# Substitutions in a nanobody against a cyclic nucleotide-binding domain-containing protein

The target was a cyclic nucleotide-binding domain-containing protein from Bacteroidota, possibly a single domain of it.

Target sequence: MIFQFKERFPELNPYWDKYLEFQKRMEVPAKTVLLEEGKTSQNYIYIEKGCVRLYFNNNGQDKNVQFFFEHEGLTSIDSFINDVPSAFTIETIEPSVVYMLPKKYVMQLMDELIHIHDFSKTLIQMSAQRQTHYMNEFLSFIRDTPEMRYQKLLSERPHIILRVPQNYIASYLGITTVHLSRIKTKIASGKAHF

Starting nanobody (VHH), numbered sequentially along the chain: QVQLVESGGGVVQPGRSLRLSCAASGFSISDKAMGWYRQAPGKQRELVASITDEGDPSNYADSVKGRFTISRDNSKNTMYLQMNSLKPEDTAVYYCATTVSKRRGVTLYWGQGTQVTVSS

All structures and binding effects described here were computed, and none was measured.

## CDR residues facing target Arg163 and His159

The first candidate, A33V in CDR1, was predicted to leave binding about level with the starting design, the initial baseline. The binder's Ala33 rested against target Arg163, and the larger valine reached target Leu162 as well. Meanwhile, binder Leu108 lost its contact with that same leucine, so one nonpolar contact may simply have replaced another. The substitution was not kept.

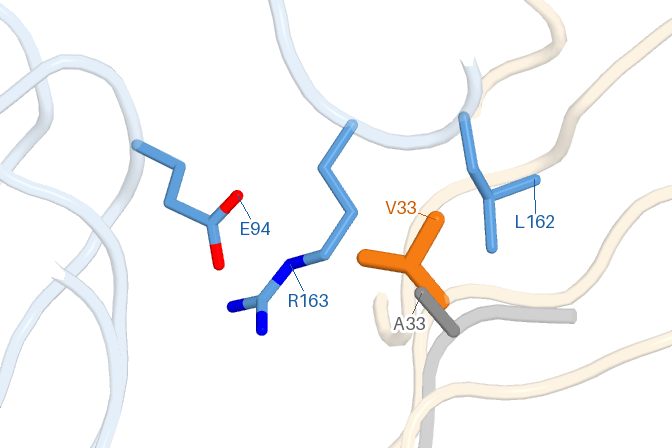
A33V is shown with target Glu94, Leu162 and Arg163, with the old side chain in gray, the new one in orange and the target's residues in blue. Here and below, any dashes link polar atoms that lie close in one sampled model; some don't hold up in repeat predictions, and the text doesn't count them.

V106E, in CDR3, was expected to reduce affinity. The binder's Val106 lay against target Phe69 and His159, and its backbone formed a hydrogen bond with the histidine. The glutamate variant could not be placed reliably on the target, leaving its contacts unknown. A plausible cause was the cost of pulling a charged group out of water at a spot suited to a nonpolar side chain. Valine stayed.

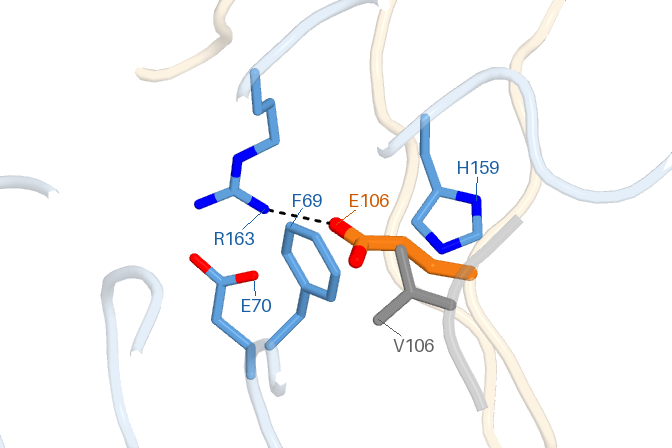
V106E is shown with target Phe69, Glu70, His159 and Arg163.

T99P, also in CDR3, was far inferior by the score. The binder's Thr99 had leaned on target Arg163, and no dependable model of the complex emerged with proline. Proline restricts the backbone and lacks an amide hydrogen, so it may have distorted the base of the loop. The starting design remained the baseline.

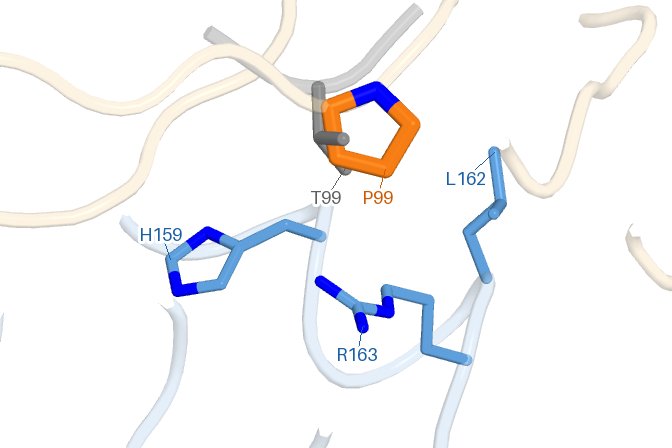
T99P appears beside target His159, Leu162 and Arg163.

## CDR2 beside target Leu162 and Arg163

S58L, in CDR2, was predicted to boost binding greatly. The binder's Ser58 had only grazed target Leu162, whereas leucine settled against target Arg163. Although arginine ends in a charge, its hydrocarbon stem offers a surface for nonpolar packing, and leucine probably had the reach to use it. Elsewhere, the binder's framework residue Lys43 lost contact with target Ser189. This candidate became the baseline.

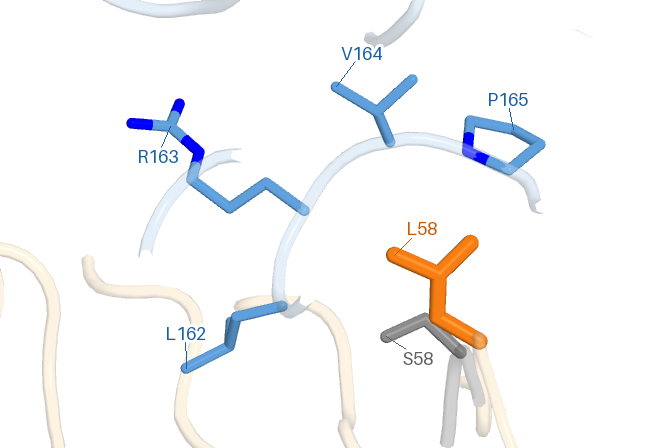
S58L is shown with target Leu162, Arg163, Val164 and Pro165.

S50M+L58I, both in CDR2, was expected to reduce affinity sharply. In the baseline, binder Ser50 touched target Leu162 and hydrogen-bonded to its backbone, while binder Leu58 met target Arg163. The variant gave no trustworthy binding arrangement. Methionine is bulkier than serine and has no hydroxyl, and isoleucine branches closer to the backbone than leucine does. Either change could have spoiled the fit, and neither was carried forward.

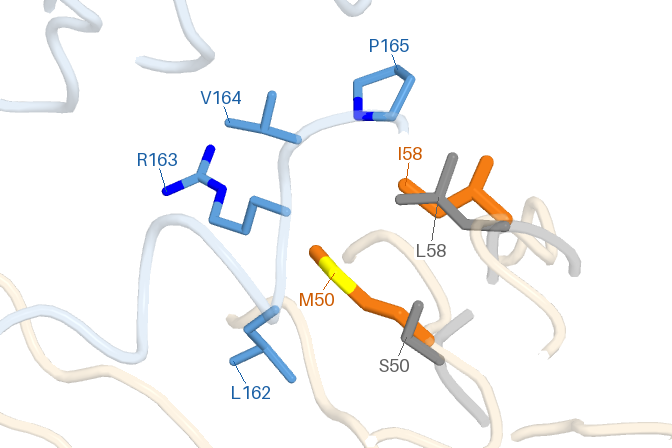
S50M+L58I appears alongside target Leu162, Arg163, Val164 and Pro165.

## The surfaces around target Arg163, Glu7 and Lys49

A33V, now made with Leu58 present, was predicted to diminish binding. Valine again added target Leu162 to the existing contact with Arg163, and binder Thr99 gained a hydrogen bond to that arginine. However, binder Arg103 lost the salt bridge it made with target Glu7 in this baseline. The extra bulk may have shifted CDR3 at a cost that outweighed the local gains. Alanine was retained.

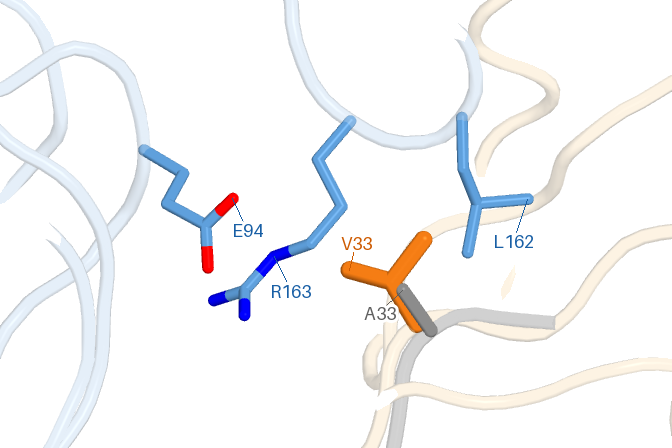
A33V is drawn with target Glu94, Leu162 and Arg163.

The CDR3 candidate T99V+R103G was inferior by the score, and by a wide margin. Valine resembles threonine in shape but lacks its hydroxyl, and it only brushed target Leu162 and Arg163 where binder Thr99 had sat against the arginine. Glycine gave up both the packing and the salt bridge between binder Arg103 and target Glu7, leaving a faint contact with target His71. It may also have made the loop more flexible. Since both positions lost contacts, the penalty could not be assigned to either, and the pair was discarded.

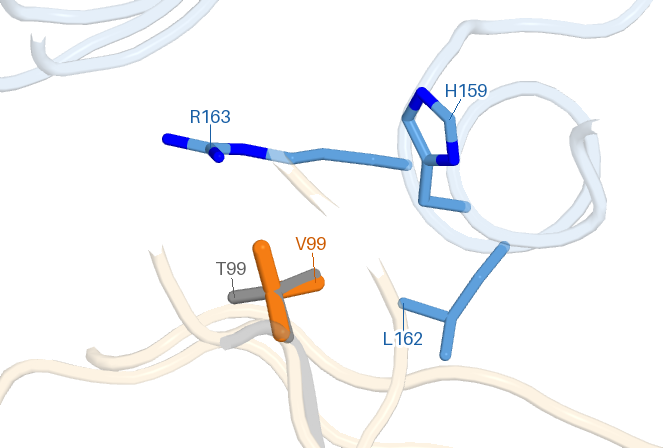
T99V is shown with target His159, Leu162 and Arg163.

A large drop in affinity was expected for A33L+D53P. The substitutions replaced the binder's small Ala33 next to target Arg163 and its CDR2 residue Asp53, which formed a salt bridge with target Lys49. The resulting complex was too uncertain to interpret. Leucine might have crowded the arginine, or proline might have bent CDR2 out of shape. The baseline was unchanged.

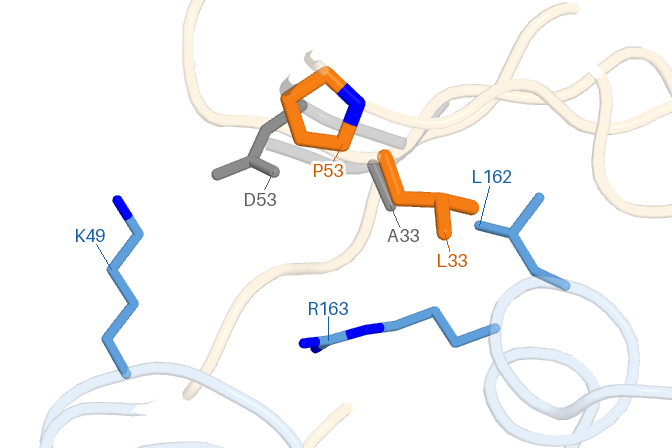
A33L+D53P appears with target Lys49, Leu162 and Arg163.

D53Y was about even with the baseline by the score. Tyrosine traded the salt bridge to target Lys49 for packing against that lysine and target Pro95, and binder Leu58 gained contact with target Pro165. On the other hand, binder Arg104 came near the like-charged target Arg8, and binder Lys43 and Asn59 lost hydrogen bonds to the backbones of target Ala188 and Leu162, respectively. These effects may have cancelled, suggesting that the Asp53 salt bridge was replaceable. Tyrosine was not adopted.

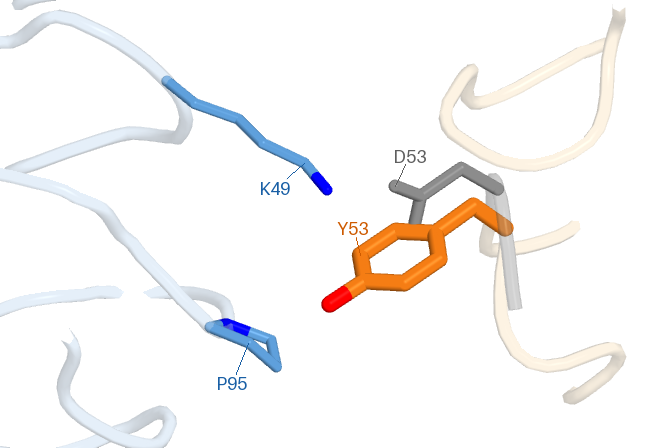
D53Y is shown beside target Lys49 and Pro95.

## CDR positions at the edge and centre of the interface

S28T+A33V, in CDR1, was predicted to diminish binding. Neither serine nor threonine at binder position 28 made lasting contact with the target, while Val33 once more touched target Leu162 as well as Arg163. Binder Lys43 regained target Ser189, but binder Asn59 lost its hydrogen bonds to the backbones of target Ile161 and Leu162, and binder Trp110 parted from target Pro158. The outcome resembled that of A33V alone on this baseline, so there was no clear sign of an effect from Thr28. Both substitutions were dropped.

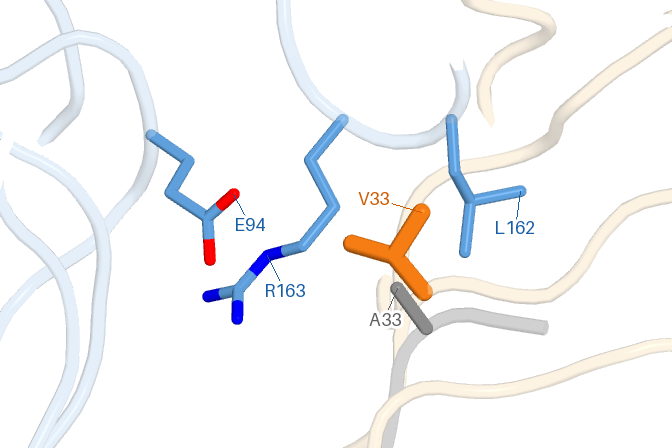
A33V appears next to target Glu94, Leu162 and Arg163.

L58K was expected to reduce affinity severely. Binder Leu58 had rested on target Arg163, and the lysine variant could not be positioned with confidence. Lysine has a hydrocarbon stem of its own, but its positive tip would probably have been repelled by the arginine. Taken with the result for serine, this suggested that the position needed nonpolar character as well as length. Leucine stayed in the baseline.

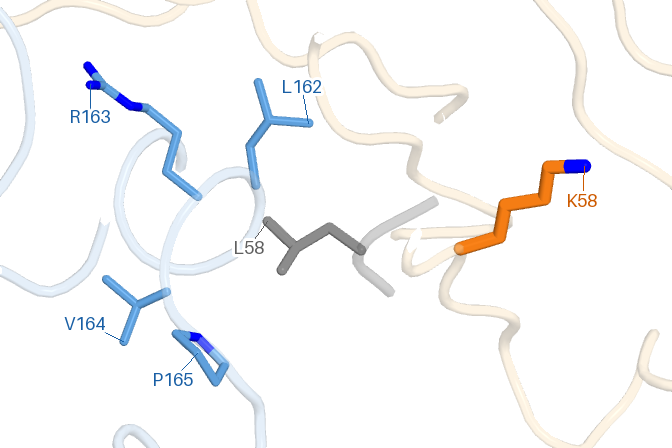
L58K is drawn with target Leu162, Arg163, Val164 and Pro165.

K32Y+K102S, spanning CDR1 and CDR3, came out inferior by the score. Neither binder lysine had engaged the target consistently. Tyr32 did not do so either, and Ser102 merely skimmed target His71. The neighbouring binder residue Arg103, however, lost its salt bridge to target Glu7. One or both substitutions may therefore have acted indirectly, by changing how CDR3 sat, and the candidate was set aside.

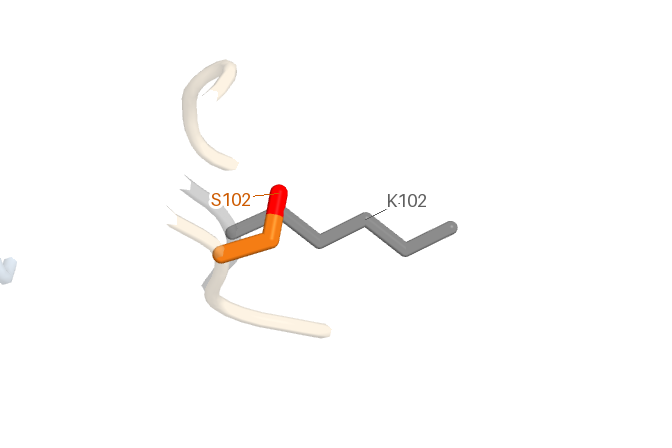
K102S is shown with no target residue near enough to be drawn.

N59Q, in CDR2, was predicted to diminish binding. The binder's Asn59 hydrogen-bonded to the backbones of target Ile161, Leu162 and Val164 and lay against target Gln166. Glutamine preserved all of this except the bond to Leu162, and it added a hydrogen bond to Gln166. That exchange did not clearly explain the result, although a longer, more flexible amide may cost more to hold in place. Asparagine was kept.

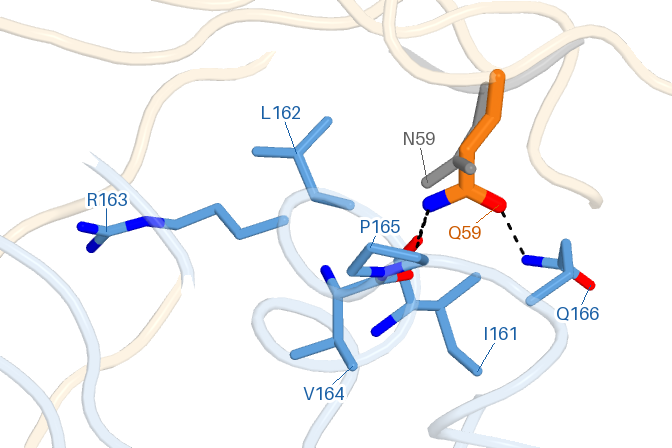
N59Q appears beside the target stretch from Ile161 to Gln166.

## Small side chains near target Leu162 and Arg163

D53S+T99S was expected to enhance affinity. Binder Ser53 gave up the salt bridge to target Lys49 and found no stable partner, while binder Ser99 kept threonine's contact with target Arg163 and added a hydrogen bond to it. Binder Asn59 lost its bond to the backbone of target Leu162. Without threonine's methyl group, Ser99 may have been freer to aim its hydroxyl, but neither substitution was tested alone, so the gain belonged to the pair. Both joined Leu58 in the new baseline.

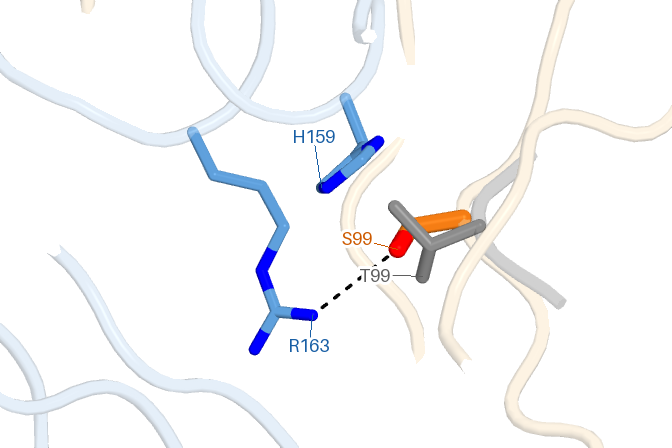
T99S is shown with target His159 and Arg163.

On this baseline, A33V was predicted to boost binding. Where the binder's alanine had touched only target Arg163, valine also reached target Leu162 and Glu94, the latter a contact missing from the earlier Val33 candidates. Binder Asn59 lost its bond to the backbone of target Ile161, but binder Arg103 held its salt bridge to target Glu7. The smaller residues at binder positions 53 and 99 may have given valine room to settle. The substitution was carried into the baseline.

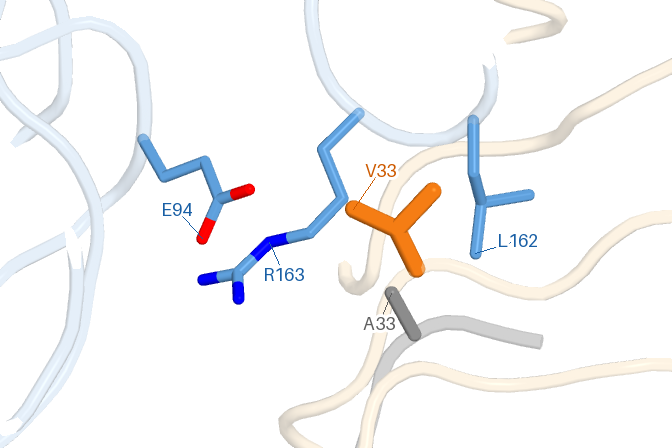
A33V is shown among target Glu94, Leu162 and Arg163.

A97T, at the base of CDR3, was expected to leave affinity essentially unchanged. The binder's Ala97 had scarcely reached target Leu162, and threonine made fuller contact with it. The added packing may have been offset by the cost of partly burying a hydroxyl, though the contacts did not settle the question. Alanine remained.

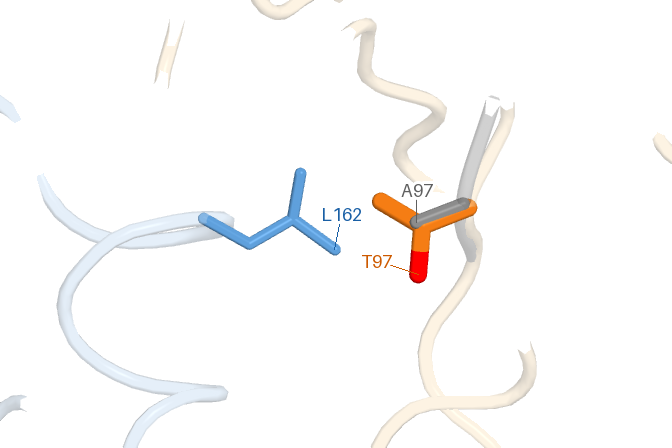
A97T appears beside target Leu162.

## The interface as a whole

The best design overall carried A33V+D53S+S58L+T99S. It was far superior to the starting nanobody by the score, and its interface was predicted with confidence.

Final sequence: QVQLVESGGGVVQPGRSLRLSCAASGFSISDKVMGWYRQAPGKQRELVASITSEGDPLNYADSVKGRFTISRDNSKNTMYLQMNSLKPEDTAVYYCATSVSKRRGVTLYWGQGTQVTVSS

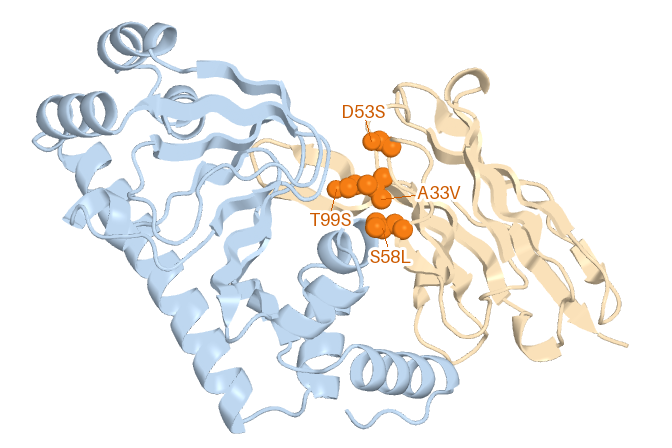
The whole final complex is shown with the target in pale blue, the binder in pale orange and the side chains that differ from the start as orange spheres.

The predictions favored a binder that covered the target from Pro158 to Gln166, especially around Arg163. That arginine was met by the binder's nonpolar Leu58 and Val33 and by the hydroxyl of Ser99. Leucine at position 58 gave the largest predicted gain of any single substitution. Valine at position 33 depended on its surroundings: it was neutral in the starting design, unfavorable after S58L and favorable only once D53S+T99S was also present. A substitution that failed in one background could thus be worth retrying in another.

Around this centre, the models favored a short amide at binder position 59, hydrogen-bonded to the backbones of target Val164 and Gln166, and a nonpolar valine at position 106 against target Phe69 and His159. They also appeared to favor the salt bridge from binder Arg103 to target Glu7, since every candidate that lost it fell behind. In the final model, binder Leu108 lay on target Pro158, His159 and Leu162, binder Leu47 met target Ile161, and binder Asp31 and Asp62 paired with target Lys49 and Ser181, respectively, although these positions were never varied.

The predictions disfavored a positive charge at binder position 58, a negative charge at 106, a longer amide at 59 and proline at 99. They also weighed heavily against S50M+L58I, T99V+R103G and A33L+D53P, each judged only as a pair. Overall, they favored moderately sized nonpolar side chains around target Leu162 and Arg163, short polar ones for the nearby hydrogen bonds, and a CDR3 that kept its arginine within reach of target Glu7.